The target is a DUF2218 domain-containing protein from Alphaproteobacteria, and the sequence used here may cover just one domain of it. Its site is a largely helical surface with adjoining loops, rich in arginine, histidine and phenylalanine.

Target sequence: MPASVARVAMEQPRRYLGQLCRHFAHRLPVTLAETSGSIAFPAGTCALAAEGDVLALRIEAADPAALPGLEDVVARHLLRFAFRDPPEVSWAREAG

The design is an 87-residue minibinder that presents the strands of a β-sheet to this surface.

Starting binder: GVTIKFVAEYESSSGLIYPIFQVKIGKYHREIEIEKDKNNNVLEITIIFYKKKVTEKQKKEMAEIAMKIVKERGYKGVKRIIFNIID

Folding the sequences together gives this model.
């Protein structure tokens, strides 16, 4: 499965995991636990995990052409929530 | 009607505390995030709208709800209120 991953160094990754999931839950299927979550976009999925000082993001899509749009949606929202201290988000592609 | 639900509380590495509230007004959902210290001094309130169009009346309405939460929870001092619009 084509995938894109980011390990985002930031304070309070659980807080932003929660904010992302709660935001999308209004219109998309979402699971949310204390340190993990998932968002089911029409074009793919985003898995989220809070691991110490890191928010780990994994986007999977059957069509690799969908990855840039999903990367942008997730990163844009994260940066808007973290506007006071925006983290660096760098995506790395995996072939499956 | 207006409903207010406490949904989570987070703590930063510096010891700041962030109680989070969801507010439903009719069909609209908003989020209030309070940043406070351990002595309940509120440093900042962030009000999050999940819609592109937000009026000044809506901002005032949510600020009033945020101040009700502050009073009911025994928090004190509010230095600023910020509005963050997420579409």
């Amino acid at each position: 499965m084509p995938a894109s991953v980011a390990r985002v160094a930031m304070e309070q990754p659980r807080r932003y995991l929660g904010q992302l999931c709660r935001h999308f839950a209004h219109r998309l299927p979402v699971t949310l636990a204390e340190t993990s979550g998932s968002i089911a976009f029409p074009a793919g999925t985003c898995a989220l995990a809070a691991e110490g000082d890191v928010l780990a993001l994994r986007i999977e899509a059957a069509d690799p052409a969908a990855l840039p749009g999903l990367e942008d949606v997730v990163a844009r929202h994260l940066l808007r929530f973290a506007f006071r201290d925006p983290p660096e988000v760098s995506w790395a592609r995996e072939a499956g | 009607g207006v409903t207010i639900k406490f949904v989570a509380e987070y703590e930063s590495s510096s010891g700041l505390i962030y109680p989070i509230f969801q507010v439903k007004i009719g069909k609209y959902h908003r989020e209030i995030e309070i940043e406070k210290d351990k002595n309940n001094n509120v440093l900042e309130i962030t009000i999050i709208f999940y819609k592109k169009k937000v009026t000044e009346k809506q901002k005032k309405e949510m600020a009033e709800i945020a101040m009700k939460i502050v009073k009911e929870r025994g928090y004190k001092g509010v230095k600023r209120i910020i509005f963050n619009i997420i579409d």

Every structure and binding outcome below is computed, not measured. Each variant is built on, and compared with, the best design so far, called the incumbent. Mutations always belong to the binder.

## Variant 1: V7K+Y50I

The V7K+Y50I variant's predicted grip on the target is looser than before. In the starting binder, V7 on strand 1 rests against target R22, while the loop residue Y50 lies against target H23 and H26. The variant cannot be placed reliably on the target. Lysine may be repelled by the arginine, and isoleucine lacks a ring to lay against the histidines, so either mutation could be responsible.

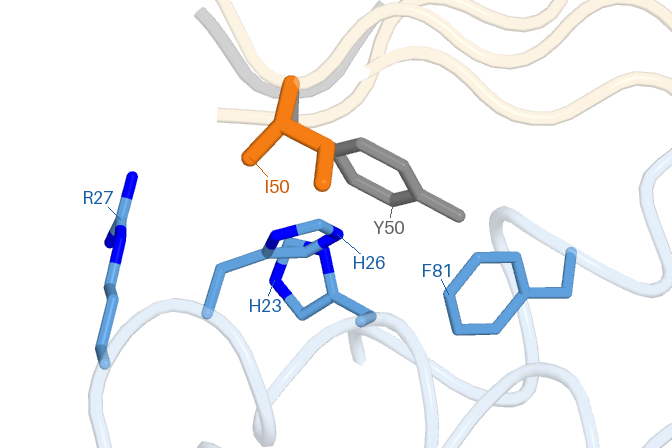
Y50I beside target H23, H26, R27 and F81, with the old side chain in gray, the new one in orange and target residues in blue. These views use one predicted model apiece and draw its polar contacts as dashes; the text counts only contacts that most of the models share.

## Variant 2: R80K

For predicted binding, R80K is inconsequential. Binder R80 on strand 5 sits near the like charge of target R84, and lysine preserves that pairing, which may explain the tie. Elsewhere, binder D87 gains a salt bridge with target R80, while binder E44 and I86 lose their packing against target R84 and H23, respectively. The starting design remains the incumbent.

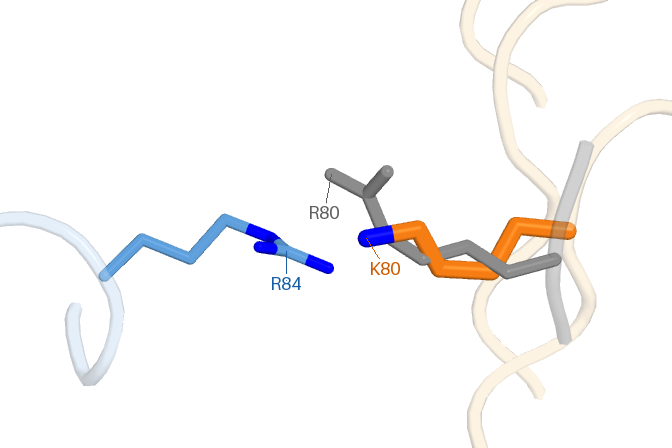
R80K beside target R84.

## Variant 3: D87M

The computed binding verdict on D87M: worsened. D87, the binder's last residue, forms a salt bridge with target R76. With methionine there, no dependable model of the complex emerges. A neutral, oily side chain is probably a poor replacement for an acid among the target's arginines.

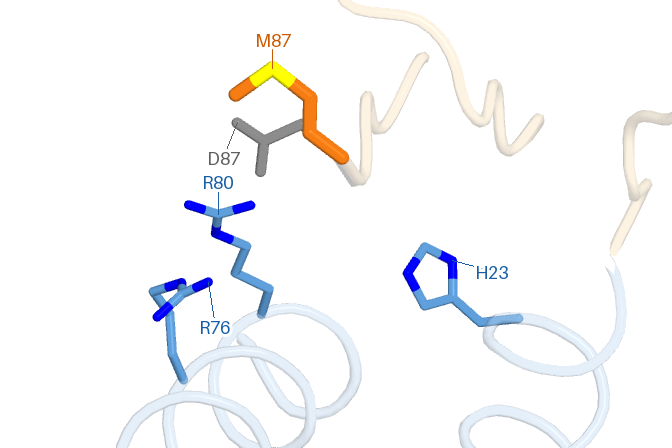
D87M with target H23, R76 and R80.

## Variant 4: E33A+T46F

In silico, E33A+T46F should lower affinity for the target. Binder E33 on strand 3 makes a salt bridge with target R15 and a hydrogen bond to target Q19, while binder T46 on strand 4 only grazes target F83. The variant's placement is uncertain. Alanine can make neither polar interaction and phenylalanine may crowd the interface, but this pair cannot separate the two effects.

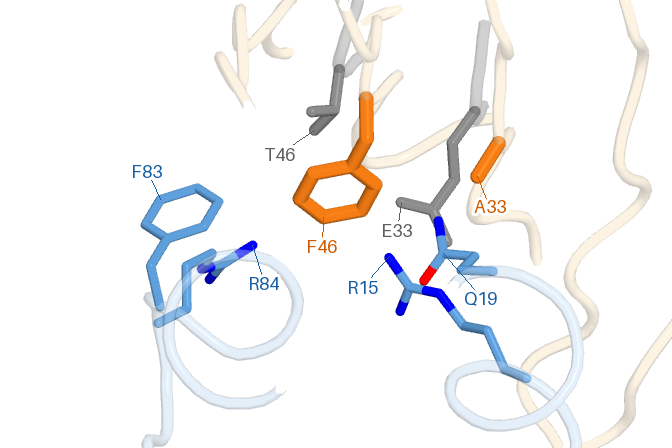
E33A+T46F with target R15, Q19, F83 and R84.

## Variant 5: N84Y

The predicted affinity of the N84Y variant, set against the incumbent, comes out behind. Binder N84 on strand 5 hydrogen-bonds to the backbone of target R80, and with tyrosine the binder finds no convincing position. A short amide suits close approach to a backbone, whereas a long aromatic side chain probably cannot reproduce that geometry.

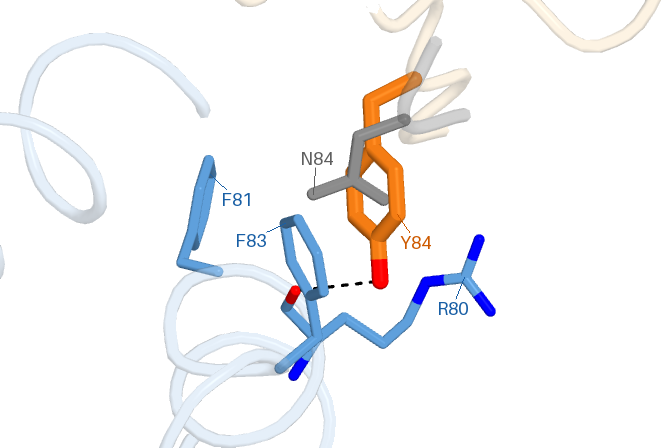
N84Y with target R80, F81 and F83.

## Variant 6: S13K

Predicted binding with S13K improves. Serine in this binder loop makes a hydrogen bond to target E11, and lysine exchanges it for a salt bridge with target D53. Its length and positive charge appear to let it exploit an acidic spot on an otherwise basic site. S13K is carried forward in the new incumbent.

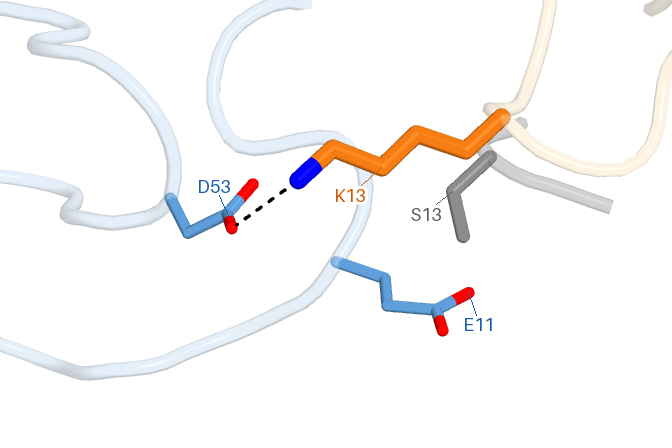
S13K with target E11 and D53.

## Variant 7: V7W+Y18H

The V7W+Y18H variant's modelled grip is much looser than before. In the incumbent, V7 meets target R22, and Y18 on strand 2 leans on target Q12 and R15. The variant yields no trustworthy arrangement of the two proteins. Tryptophan may be too large for valine's space, and histidine offers less surface than tyrosine, though neither effect is isolated.

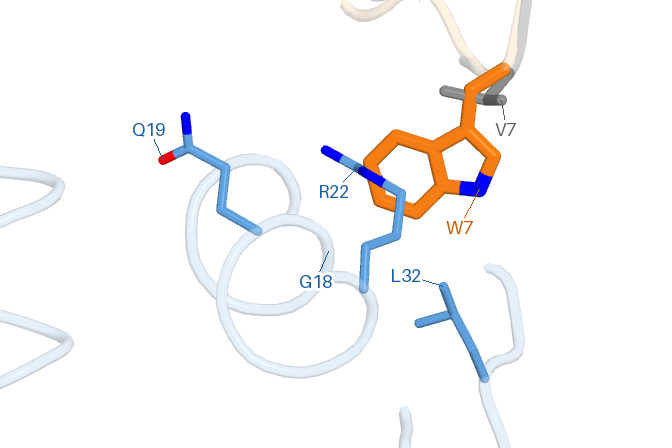
V7W, with the variant laid onto the earlier design's pose, near target G18, Q19, R22 and L32.

## Variant 8: I20V+H29Y

For predicted binding, I20V+H29Y is strongly beneficial. Binder position 20 on strand 2 just brushes target R22, whether it holds isoleucine or valine. Binder H29 on strand 3 touched target H26 in the starting model but has no consistent contact in the incumbent, whereas tyrosine settles against that histidine.

The larger ring is a plausible source of the gain, but a contribution from I20V cannot be excluded. Both mutations join the incumbent.

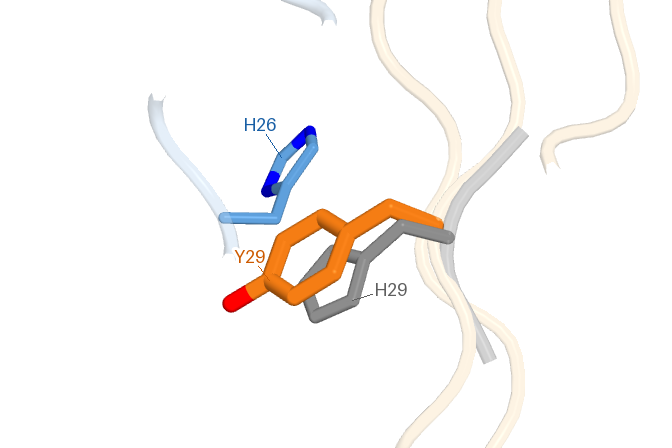
H29Y beside target H26.

## Variant 9: S12T+D87N

The computed binding verdict on S12T+D87N: worsened. At binder position 12 on strand 1, threonine keeps serine's contact with target Q12. Binder D87, which in this incumbent forms a salt bridge with target R80, becomes an asparagine that only skims target R76, H77 and R80. Lost charge is the likelier explanation and agrees with D87M, although S12T may also matter.

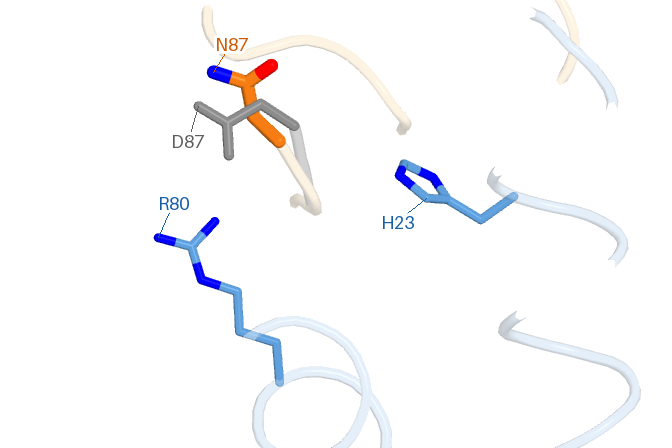
D87N with target H23 and R80.

## Variant 10: T46W+N84W

In silico, T46W+N84W should sharply lower affinity. In the incumbent, T46 hydrogen-bonds to target R84, while N84 bonds to the backbone of target R80 and rests against target F83. With two tryptophans, the complex cannot be modelled with confidence. Together with variants 4 and 5, this suggests that these small polar residues occupy spaces ill suited to large rings.

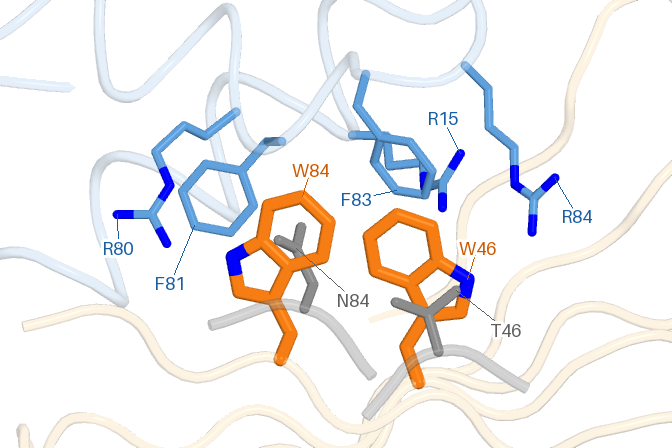
T46W+N84W with target R15, R80, F81, F83 and R84.

## Variant 11: Y10E+Y18T

The predicted affinity of Y10E+Y18T comes out far behind the incumbent's. Binder Y10 on strand 1 lies against target R14 and R15 and hydrogen-bonds to target R22, while binder Y18 covers target Q12 and R15. Without these rings, no reliable binding position is found. Tyrosine offers arginine a broad, flat face, and adding a complementary charge apparently does not make up for removing both.

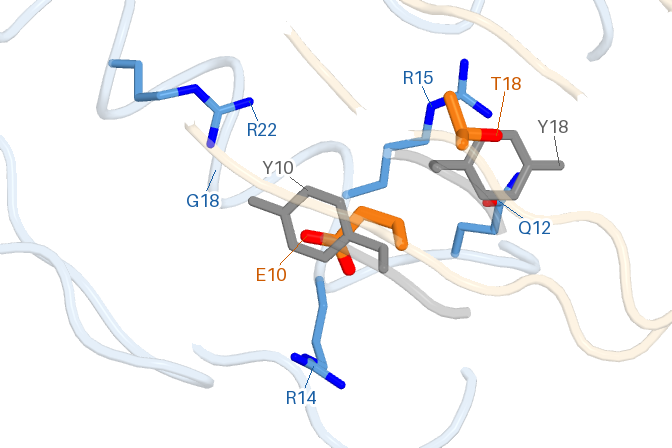
Y10E+Y18T with target Q12, R14, R15, G18 and R22.

## Variant 12: S14K+R30Y

Predicted binding with S14K+R30Y improves. Neither binder position 14, in a loop, nor position 30, on strand 3, touches the target consistently before or after mutation. The contacts therefore do not explain the gain, and an effect on the binder's own conformation is only a possibility. Both mutations pass into the incumbent.

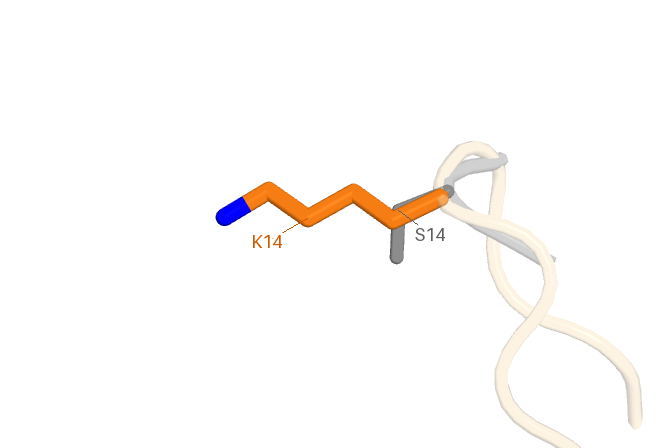
S14K, with no target residue close enough to be drawn.

## Variant 13: K51A+I82S

The K51A+I82S variant's predicted grip is no tighter or looser than before. Binder loop position 51 has no lasting target contact in either form. On strand 5, binder I82 lies against target F83, whereas serine hydrogen-bonds to target R84. Binder D87 also gains a backbone hydrogen bond with target H23. The polar gains may offset the lost hydrophobic contact, and the incumbent stays.

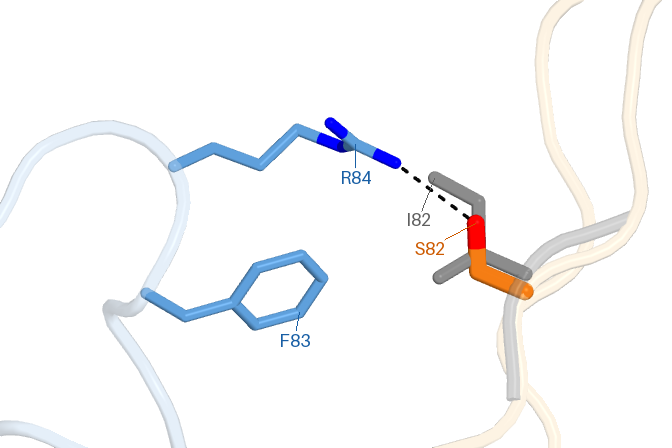
I82S with target F83 and R84.

## Variant 14: E33R

For predicted binding, E33R is very harmful. In the incumbent, E33 both nestles against target R15 and forms a salt bridge with it, while hydrogen-bonding to target Q19. Arginine leaves the binder without a credible placement. This single mutation puts a longer, positive side chain where R15 had an acidic partner, so repulsion, perhaps with crowding, is the natural inference.

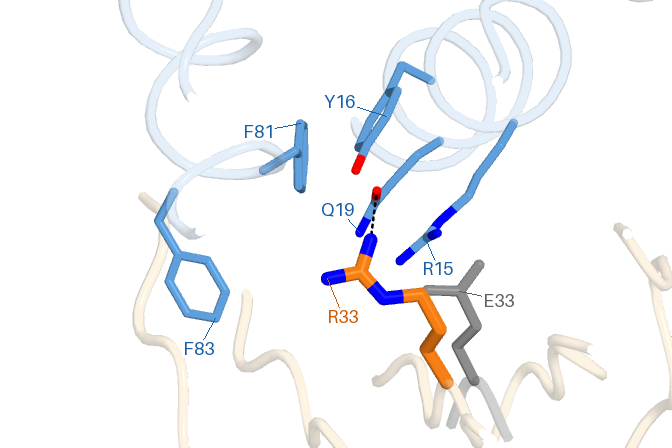
E33R with target R15, Y16, Q19, F81 and F83.

## Variant 15: E11L+Q22K

The computed binding verdict on E11L+Q22K: greatly worsened. Binder E11 on strand 1 has a glancing contact with target Q12, which leucine does not maintain. On strand 2, binder Q22 scarcely reaches target H26, while lysine lies against it. These modest changes do not account for so large a loss. Both mutations make the binder more positive, which may be unwelcome near a basic site.

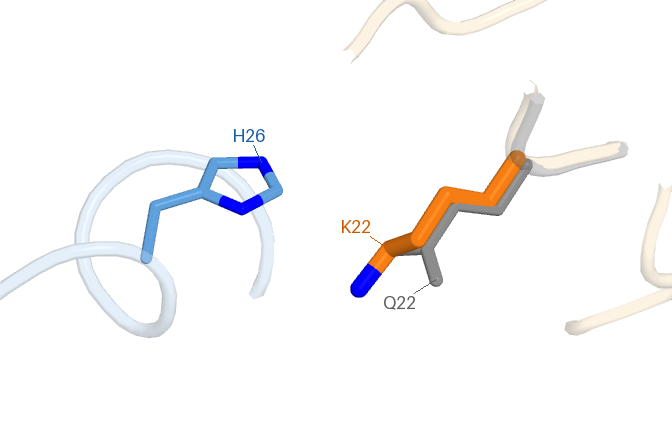
Q22K beside target H26.

## Variant 16: L43K

In silico, L43K should not alter affinity. Binder position 43 lies on strand 4, and neither leucine nor lysine engages the target in a sustained way. Added positive charge thus seems tolerable away from the contact surface. The mutation is not carried forward.

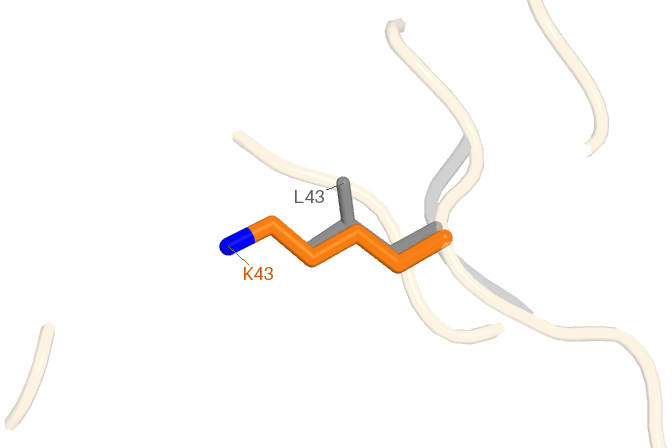
L43K, with no target residue near enough to be shown.

## Variant 17: E33Q

The predicted affinity of the E33Q variant comes out behind the incumbent's. Glutamine hydrogen-bonds to target R15 and Q19, but loses glutamate's salt bridge and packing with R15. A new contact between binder I48 and target Q19 does not rescue it.

Because glutamine has nearly the same shape as glutamate, this is a clean test of charge. Removing the charge hurts and reversing it, as in E33R, hurts more, which points to the salt bridge as the important feature.

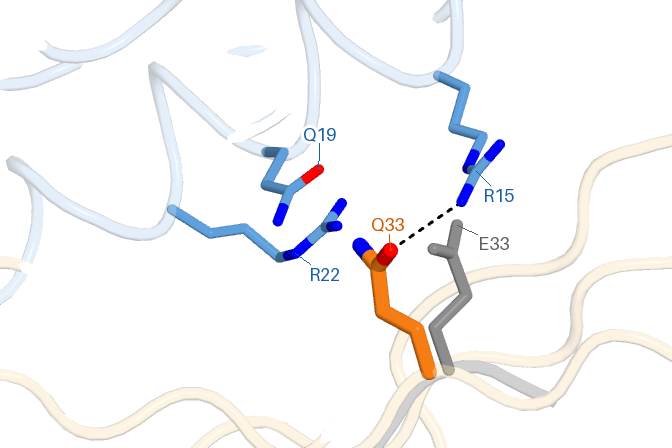
E33Q with target R15, Q19 and R22.

## Variant 18: E9T+K13L

Predicted binding with E9T+K13L worsens greatly. Binder E9 on strand 1 lightly touches target R14, and binder K13 forms the salt bridge with target D53. Neither replacement keeps a regular contact with the target. Losing that bridge fits the earlier benefit of S13K, although removing an acid near target R14 may contribute too.

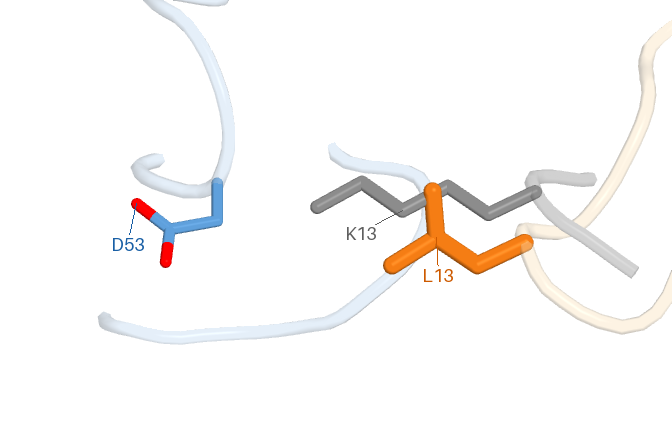
K13L beside target D53.

## The resulting design

The best design overall is variant 12, which carries S13K+S14K+I20V+H29Y+R30Y. It is predicted to bind far better than the starting design, and its interface is modelled with confidence.

Final binder: GVTIKFVAEYESKKGLIYPVFQVKIGKYYYEIEIEKDKNNNVLEITIIFYKKKVTEKQKKEMAEIAMKIVKERGYKGVKRIIFNIID

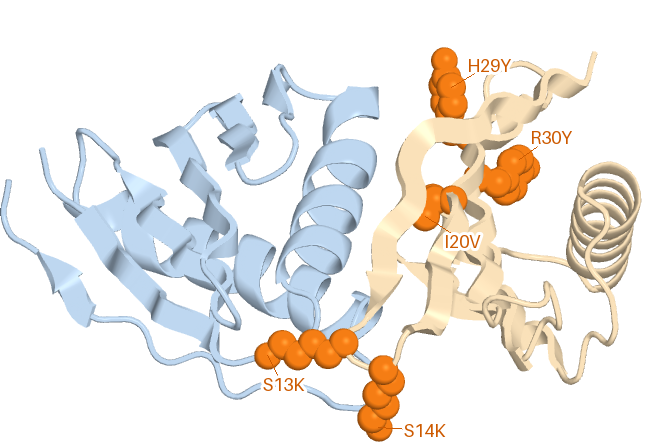
The whole final complex, with the target in pale blue, the binder in pale orange and side chains that differ from the start as orange spheres.

## What this target wants

The predictions favor charges matched to particular partners. The clearest evidence, from single mutations, supports glutamate at binder position 33, facing target R15 and Q19, and lysine at binder position 13, reaching target D53. Binder E31 and E44 pair with target R22 and R84, though neither is tested. Aspartate is also preferred at binder position 87, even though its partner shifts between models and it is not among the final design's main contacts.

The favored designs lay tyrosines against the target's arginines and histidines: binder Y10 and Y18 around target Q12, R14 and R15, and binder Y29 and Y50 at target H26, with Y50 also meeting target H23. This support comes entirely from paired mutations, so individual contributions remain uncertain. Binder I48 and I86, both untested, supply hydrophobic contact with target F81, while binder position 82 appears to accept either isoleucine or serine.

Compact side chains are favored at binder V7, against target R22, and at binder T46 and N84, which hydrogen-bond to target R84 and the backbone of target R80. The predictions argue against large rings at these three positions, most directly at 84. They also discourage stripping out the interface tyrosines, neutralizing the acids that meet the target's arginines and, above all, placing a positive charge opposite target R15.